The antibody covered a patch made mostly of loops on a nitroreductase domain-containing protein from Jeotgalibaca, a surface where acidic side chains lay beside hydrophobic ones. Nothing was tested at the bench: every structure and every effect on binding was a model's prediction.

Target sequence: MEFEKVLIQNHPCERFMDVKLTNAQIESVVKAGQSAPILDDLRENFHIAVIRSERALHLLRDSKKEIPEDLVEEMTAGGPVYFIVSVKDHKLAKESIYLYAGIIMGNMQLQATSIFLGYNFASEQKKVELIDTLELKEKLGIPAEFEPVQILKVGYTEEDIKNRKISHGEVFTKIIS

Starting antibody Fv: VH: QVQLVQSGAEVKKPGSSVKVSCKASGGNINDFVISWVRQAPGQGLEWMGWILPFLGNTNYAQKFQGRVIITADESSNTAYMELNSLKSEDTAVYYCAKNDITISQGGGRLSIGPVDIWGQGTMVTVSS VL: DIVLTQTPLSLPVSLGDQASISCRSSQSLLYSNGNTYLHWYLQKPGQSPKLLIYKVSNRASGVPDRFSGSGSGTDFTLKISRVEAEDLGVYFCSQRFNSLRLTFGAGTKLELK

This is the structural model for those sequences.
């Protein structure tokens, strides 16, 4: 897909099918996040964890966490993959860390769109809190010093690909010639 | 024009296994979702699982998880359902059924028709 | 899981009567693309189910226009304007929503008085 089309068609999906992504699709999205132009001295401040929805539900149940009912139904169907972006605190570069986390997530959602997969952000406080424990971070391979900050859900969908209505002037812009 | 033809009736003892075939003609099974649905005598329809041959995906109902294996052989255009550790309550007519499925617009979007074609059914009787 | 509740379970009729069968879903079946994946099947005695109506109101090929489907959200209805002998059998509603898993109602037996 041409990149300009990706930008126009880049909007989240509400509904996902219980069809599993291929390893190649998952790797493609991971590689897009890894390609973020992070400054060399900050690269160690980011982590991407990847888990299939059915496996994630299994881990949550084993930990005896109370899981919201709507999340249980969603994850039981299976199919989607969750990409969890975590950050390690950096006293002098905190703002840059969150800016780069945004770039990592942006690259991953654009890549998902470019290969015609559906995505949505699953970064609600309830979902982040479910995985922000020492036990669950260990099971997900997230080092203890990292905090999960964004969760991207990617999956097959029957939702149509639509061009976004881009409202002109929503981001105030002045071009100085 | 698409037809699903199933293997013949079977009589089995408790604890044994059964494998039912479902051969498609007039279409390629890689364009289908194949579901297996059973109907005990005098009862309703009970979904058992599905297979997506072109992706190699399967999904099973929780009740049958660990006992059912659904496979497909593209070269023979045939799907199979194997049910293990048979019990008397597994006595039923077993159907295969299909939806059309298309991966549209470059490989990540699905277009899925209704279940429109059913096999003729295979009676499986489990008795001691 | 989504539960489909059909009423009535048995519907005695005379030939020529109008018949109406209800299917209620435990949650809305309206998909985000505007489609509703609620379908109706007829199973005649000794036969496999046959698709009758798909996506609420669309008749499958070869289905007479005396069959009509309607409804939205959680409530759906199948109507037969004039029952004929070939219409006798068990009617099932079925759905799939976010899933390729199939759900069926318990069935409604349309039978002669």
């Amino acid at each position: 897909m041409e990149f300009e089309k990706v930008l126009i068609q880049n909007h989240p999906c509400e509904r996902f099918m219980d069809v599993k992504l291929t390893n190649a699709q998952i790797e493609s999205v991971v590689k897009a996040g890894q390609s973020a132009p992070i400054l060399d001295d900050l690269r160690e401040n980011f982590h991407i964890a990847v888990i299939r929805s059915e496996r994630a539900l299994h881990l949550l149940r084993d930990s005896k966490k109370e899981i919201p009912e709507d999340l249980v139904e969603e994850m039981t169907a299976g199919g989607p993959v969750y990409f969890i972006v975590s950050v390690k605190d950096h006293k002098l570069a905190k703002e840059s860390i969150y800016l780069y986390a945004g770039i990592i997530m942006g690259n991953m959602q654009l890549q998902a769109t470019s290969i015609f997969l559906g995505y949505n952000f699953a970064s609600e406080q309830k979902k982040v809190e479910l995985i922000d424990t020492l036990e669950l971070k260990e099971k997900l391979g997230i080092p203890a010093e990292f905090e999960p900050v964004q969760i991207l859900k990617v999956g097959y969908t029957e939702e149509d690909i639509k061009n976004r209505k881009i409202s002109h002037g929503e981001v105030f812009t002045k071009i100085i010639s | 024009q698409v037809q699903l033809v199933q293997s013949g009736a079977e009589v089995k003892k408790p604890g044994s296994s059964v494998k039912v075939s479902c051969k498609a003609s007039g279409g390629n099974i890689n364009d289908f979702v194949i579901s297996w649905v059973r109907q005990a005598p005098g009862q309703g329809l009970e979904w058992m699982g599905w297979i997506l041959p072109f992706l190699g995906n399967t999904n099973y109902a929780q009740k049958f998880q660990g006992r059912v294996i659904i496979t497909a052989d593209e070269s023979s255009n045939t799907a199979y359902m194997e049910l293990n550790s048979l019990k008397s309550e597994d006595t039923a007519v077993y159907y295969c059924a299909k939806n059309d499925i298309t991966i549209s617009q470059g490989g990540g979007r699905l277009s899925i028709g209704p279940v429109d074609i059913w096999g003729q059914g295979t009676m499986v009787t489990v008795s001691s | 899981d989504i539960v489909l509740t059909q009423t009535p379970l048995s519907l005695p009729v005379s030939l020529g009567d109008q018949a109406s069968i209800s299917c209620r879903s435990s949650q809305s079946l309206l998909y985000s693309n505007g489609n509703t994946y609620l379908h109706w099947y007829l199973q005649k005695p000794g036969q496999s189910p046959k698709l009758l109506i798909y996506k609420v109101s669309n008749r499958a090929s070869g289905v007479p226009d005396r069959f009509s489907g309607s409804g939205s959200g959680t409530d759906f209805t199948l109507k037969i304007s004039r029952v004929e002998a070939e219409d006798l059998g068990v009617y099932f509603c079925s759905q799939r929503f976010n899933s390729l898993r199939l759900t069926f109602g318990a069935g409604t037996k349309l039978e002669l008085k």

Numbering is sequential along each chain. Antibody residues are marked heavy or light, and unmarked residues belong to the target.

At the start, heavy Leu110 in CDR-H3 and light Leu100 in CDR-L3 both rested on Met17 and Val19. CDR-H2 reached the stretch from Asp18 to Lys20, while residues from both chains gathered around Glu158. Each round mutated the incumbent, the best design so far.

## Round 1

The opening mutations were heavy G106D/R109Y and light F97T. Heavy Gly106 had grazed Ile115 and Phe116, and light Phe97 had leaned on Arg15. Heavy Arg109 had hydrogen-bonded to the backbones of Phe116 and Glu159 while lying against Phe116, Thr157 and Ile161.

The modelled interface deteriorated sharply, and the starting design stayed. No reliable pose emerged. Tyrosine probably could not reproduce arginine's two-way bonding, and aspartate brought negative charge toward an already acidic loop.

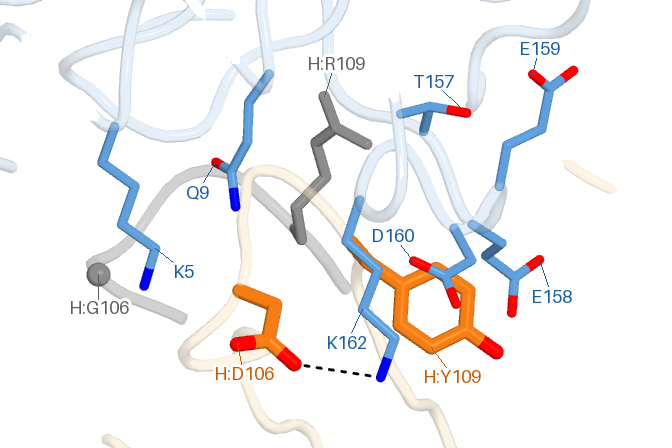
Heavy G106D/R109Y near Gln9, Glu159 and Asp160, with old side chains gray, new ones orange and target residues blue. Here and below, any dashes link polar atoms that lie close in one sampled model; the text goes by what most predictions agree on, which may be fewer bonds.

## Round 2

Light S99Q/L100F enlarged two CDR-L3 residues. The serine had hydrogen-bonded to Asp18, as had the backbone of the leucine, whose side chain covered Met17 and Val19.

A large deterioration of the modelled interface ruled the pair out. The antibody could not be placed with confidence, perhaps because this loop sat too close to the target to accept more bulk.

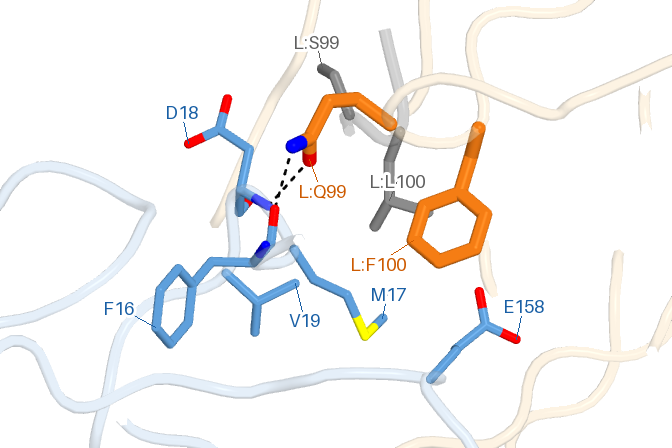
Light S99Q/L100F beside Met17, Asp18 and Val19.

## Round 3

In heavy G56D/Q105E/I112F, the glycine had lacked any steady contact and the glutamine had only brushed Phe116. The isoleucine had lain against Glu158 and bonded to it through its own backbone.

The modelled interface improved, making this the incumbent. In a shifted pose, heavy Phe112 kept both links to Glu158 and also reached Met17. Heavy Asn57 gained Thr22 and heavy Ile103 gained Phe116, though some CDR-H2 packing on Asp18 and Val19 was lost. Aromatic rings pack well against methionine, so the phenylalanine was the likeliest contributor, especially as heavy Asp56 found no steady partner and heavy Glu105 sat near the like charge of Asp160.

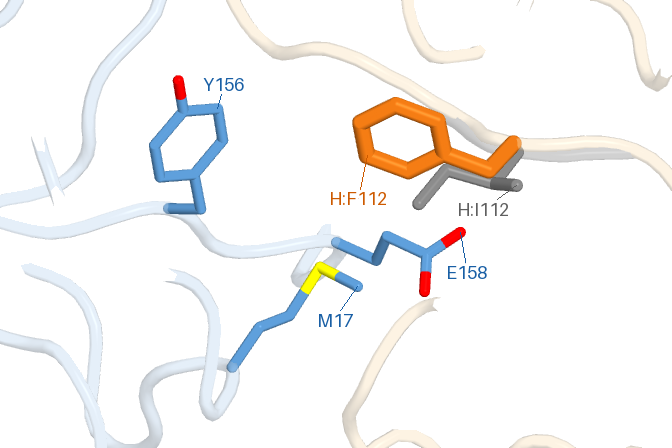
Heavy I112F with Met17, Tyr156 and Glu158, the old antibody laid onto the new pose.

## Round 4

Heavy G107Y/F112Y replaced a glycine that had skimmed Gln9, Asp160 and Ile161, and added a hydroxyl to the ring resting on Met17 and Glu158.

The incumbent held, since the modelled interface deteriorated badly. With no trustworthy pose, the cause was uncertain. The hydroxyl may have been costly to bury, or the loop may have needed a backbone shape that glycine adopts most easily.

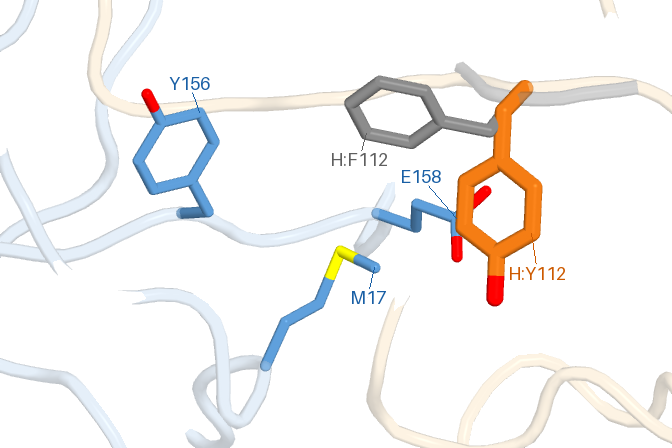
Heavy F112Y with Met17, Tyr156 and Glu158, the variant laid onto the earlier pose.

## Round 5

Next came heavy G106R/L110Y/S111P. The glycine's backbone had hydrogen-bonded to Gln9 and Asp160, the leucine had nestled against Phe116 and Tyr156, and the serine had just reached Glu158.

The modelled interface deteriorated steeply, and the variant was dropped. It had no dependable pose. Two bulkier side chains and a backbone-restricting proline plausibly distorted CDR-H3.

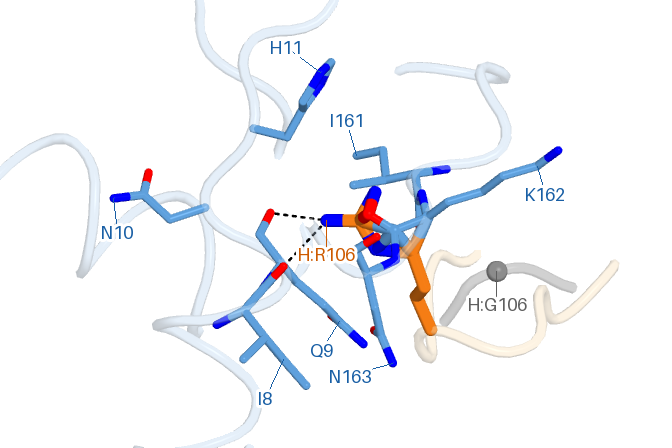
Heavy G106R near Gln9, His11 and Ile161.

## Round 6

Heavy L110I altered the leucine on Phe116 and Tyr156, while light S99N altered the serine lying against Asp18.

These mutations were discarded after the modelled interface deteriorated severely. Light Asn99 still met Asp18, but heavy Ile110 kept only Phe116, and CDR-H3 lost hydrogen bonds to Glu159 and Asp160. Isoleucine branches closer to the backbone than leucine, so it may have displaced the loop despite its equal size.

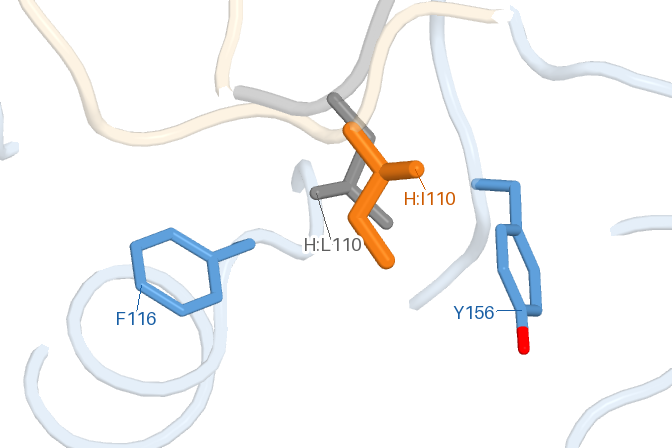
Heavy L110I beside Phe116 and Tyr156.

## Round 7

Heavy G107D/F112I put an acid where glycine had grazed Gln9, Asp160 and Ile161, and restored isoleucine where the ring had met Met17 and Glu158.

The result was a major deterioration of the modelled interface, leaving the incumbent in place. No convincing pose was found. Repulsion from Asp160 and loss of packing on Met17 were both plausible causes.

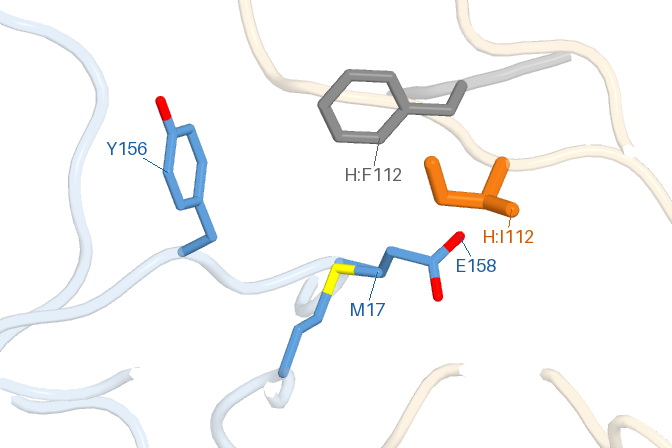
Heavy F112I with Met17, Tyr156 and Glu158.

## Round 8

Heavy L52I/S104G changed a leucine in faint contact with Tyr156 and a serine hydrogen-bonded to Asp160.

Both mutations were carried forward, because the modelled interface improved. Neither new residue touched the target steadily, so the contacts did not explain the gain. Glycine may have let CDR-H3 bend with less strain.

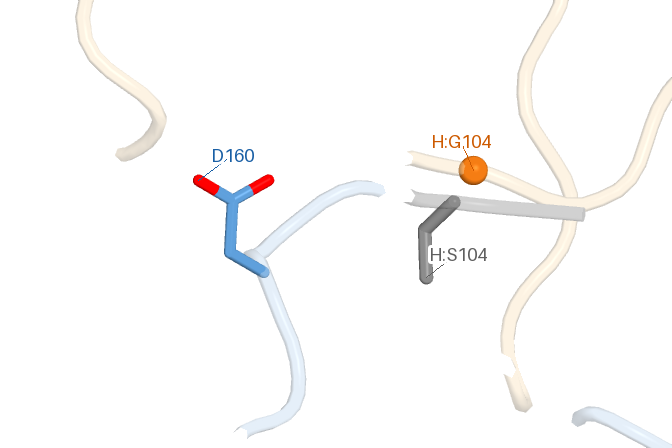
Heavy S104G near Asp160.

## Round 9

Light Y31R/Y37M/R96V changed three neighbours of Glu158. Light Tyr31 had pressed against it, light Tyr37 had brushed it, and light Arg96 had formed a salt bridge with it.

The modelled interface deteriorated greatly, and none was kept. Light Arg31 made its own salt bridge to Glu158, but the methionine and valine found no steady contact, and light Asn33 lost its bond to the Glu158 backbone. A relocated charge pair apparently could not replace the surrounding network.

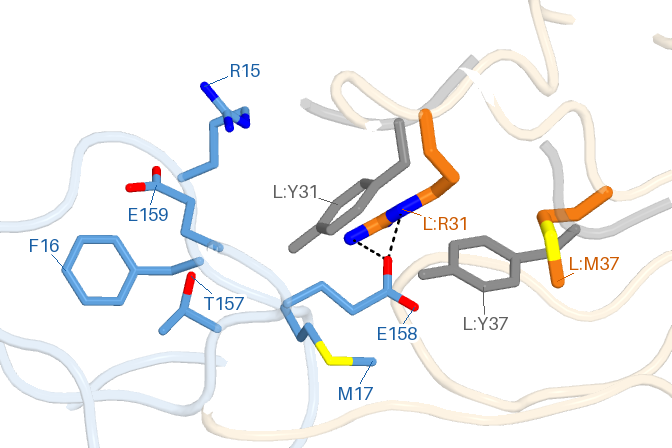
Light Y31R/Y37M near Arg15, Glu158 and Glu159.

## Round 10

Heavy I103L/L110R exchanged two residues that had rested on Phe116, the second also on Tyr156.

Here the modelled interface deteriorated drastically, so the incumbent remained. The pose was too uncertain to read, but arginine probably put a charge where the two target rings favored a hydrophobic partner.

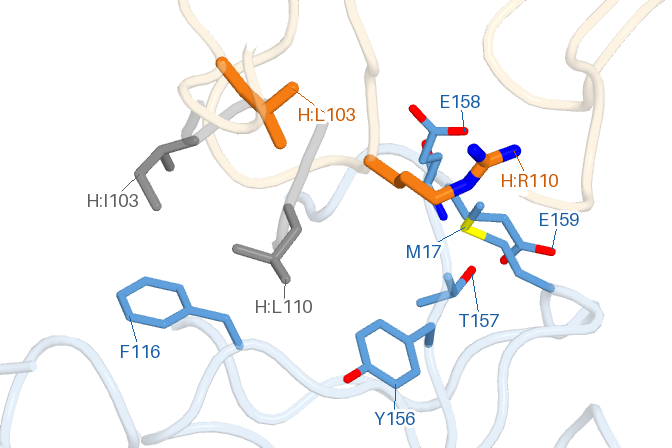
Heavy I103L/L110R near Phe116 and Tyr156, the variant laid onto the earlier pose.

## Round 11

In heavy G108Y/F112M, the glycine had lightly touched Met1, Gln9, Thr113, Phe116 and Ile161. The phenylalanine had spanned Met17 and Glu158.

A steep deterioration of the modelled interface eliminated the variant. The pose moved, with heavy Tyr108 hydrogen-bonding to Gln25 and Tyr156, while heavy Leu55 and heavy Asn57 lost Tyr156. Heavy Met112 held Glu158 but not Met17. The tyrosine seemed to win its contacts at the expense of existing ones.

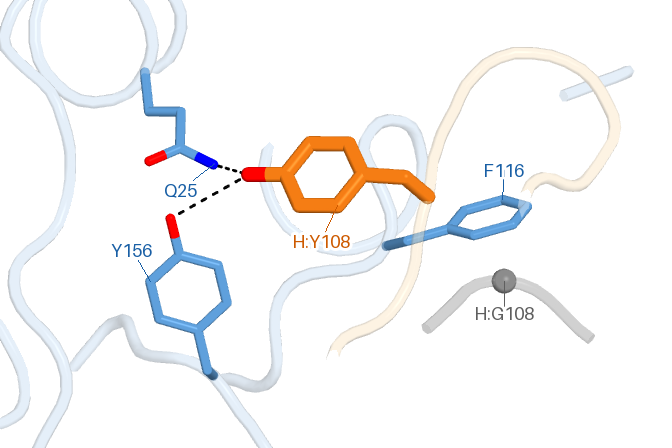
Heavy G108Y with Gln25, Phe116 and Tyr156, the old antibody laid onto the new pose.

## Round 12

Light S32Q/N33R/Y37F reworked CDR-L1. The serine had lain against Arg15, the asparagine had bonded to the Glu158 backbone, and the tyrosine had grazed Glu158.

The modelled interface was essentially unchanged, and the incumbent stayed. Light Gln32 touched both Arg15 and Glu159, and light Phe37 still grazed Glu158. However, light Arg33 had no steady partner and light Tyr31 lost its packing on Glu158. Gains and losses may have cancelled.

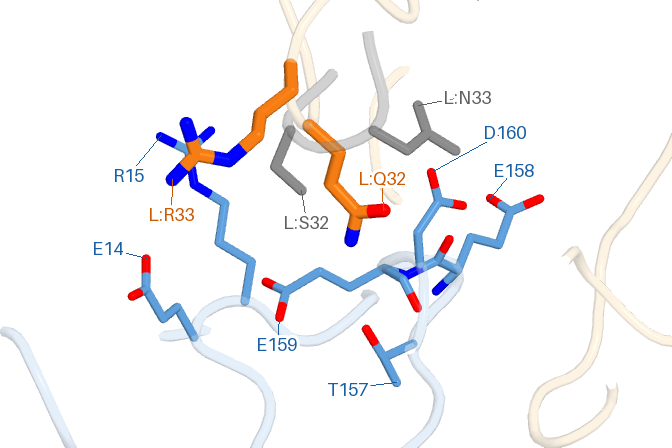
Light S32Q/N33R near Arg15, Glu158 and Glu159.

## Round 13

Heavy F54R/L55D placed two charges in CDR-H2. The phenylalanine had made no lasting contact, whereas the leucine had leaned on Tyr156.

With this pair the modelled interface improved, giving a new incumbent. Heavy Arg54 lay against Phe116, which heavy Ile103 released, and heavy Asp55 hydrogen-bonded to Tyr156. Heavy Ile52 gained Tyr156, heavy Leu110 regained Met17, and the charge of heavy Glu105 no longer crowded Asp160. Arginine can stack on aromatic rings and aspartate can accept a bond from a tyrosine hydroxyl, so either mutation could have helped.

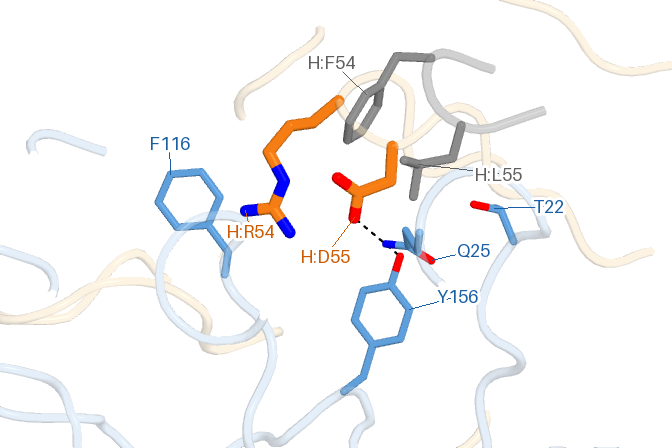
Heavy F54R/L55D beside Phe116 and Tyr156.

## Round 14

Heavy D55S/L110I replaced the aspartate bonded to Tyr156 and the leucine covering Met17 and Tyr156.

Neither was retained, as the modelled interface deteriorated by a wide margin. In a shifted pose, heavy Ser55 touched Thr22, while heavy Ile110 met Phe116 and Tyr156 and bonded backbone to backbone with Phe116. Heavy Ile52 and heavy Asn57 lost Tyr156, and heavy Arg54 lost Phe116. As in round 6, isoleucine may have seated the loop differently, though it was never tried alone.

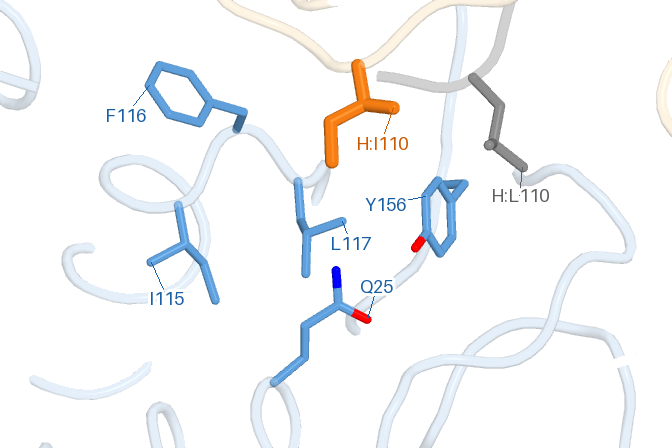
Heavy L110I with Phe116 and Tyr156, the old antibody laid onto the new pose.

## Round 15

Heavy R54L/N57E changed the arginine on Phe116 and an asparagine that had touched Thr22 while hydrogen-bonding to Tyr156 and the Lys20 backbone.

The modelled interface deteriorated sharply, and the incumbent stood. No credible pose remained. Glutamate lacks asparagine's side-chain hydrogen-bond donor, and it made a third consecutive acid in the loop just as the neighbouring positive charge disappeared, which may have unsettled CDR-H2.

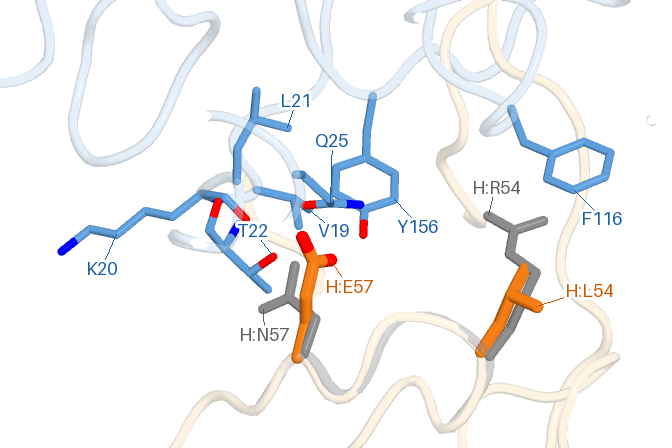
Heavy R54L/N57E near Lys20, Phe116 and Tyr156, the variant laid onto the earlier pose.

## What the predictions favored

The best design came from round 13, and its confidently modelled interface was greatly improved over the start. It carried heavy L52I/F54R/L55D/G56D/S104G/Q105E/I112F with an unchanged light chain.

Final sequence: VH: QVQLVQSGAEVKKPGSSVKVSCKASGGNINDFVISWVRQAPGQGLEWMGWIIPRDDNTNYAQKFQGRVIITADESSNTAYMELNSLKSEDTAVYYCAKNDITIGEGGGRLSFGPVDIWGQGTMVTVSS VL: DIVLTQTPLSLPVSLGDQASISCRSSQSLLYSNGNTYLHWYLQKPGQSPKLLIYKVSNRASGVPDRFSGSGSGTDFTLKISRVEAEDLGVYFCSQRFNSLRLTFGAGTKLELK

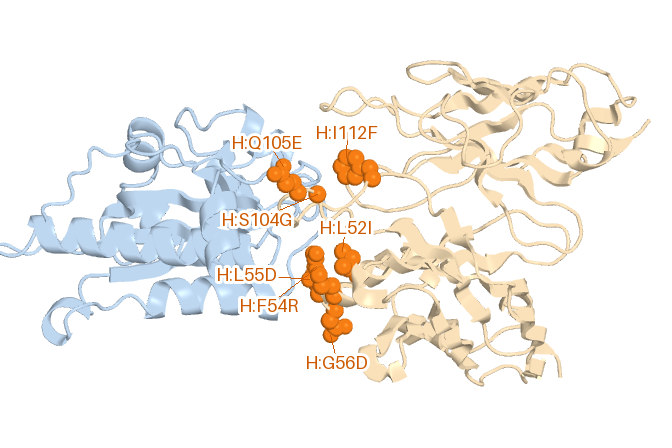
The final complex, with the target pale blue, the antibody pale orange and side chains that differ from the start as orange spheres.

Because mutations always came in groups, preferences at single positions remained inferences. The predictions favored hydrophobic cover for Met17 from heavy Leu110, heavy Phe112 and light Leu100. Around Tyr156 they favored packing from heavy Ile52 and heavy Leu110, with short hydrogen-bonding side chains at heavy Asp55 and heavy Asn57, while heavy Arg54 lay on Phe116. They also favored keeping light Tyr31 and light Arg96, and a small residue at light 99 beside Asp18.

The changes to avoid were bulk or charge in place of the glycines at heavy 106 to 108, larger residues at light 99 and 100, and replacement of heavy Leu110 or heavy Phe112, even by close chemical relatives.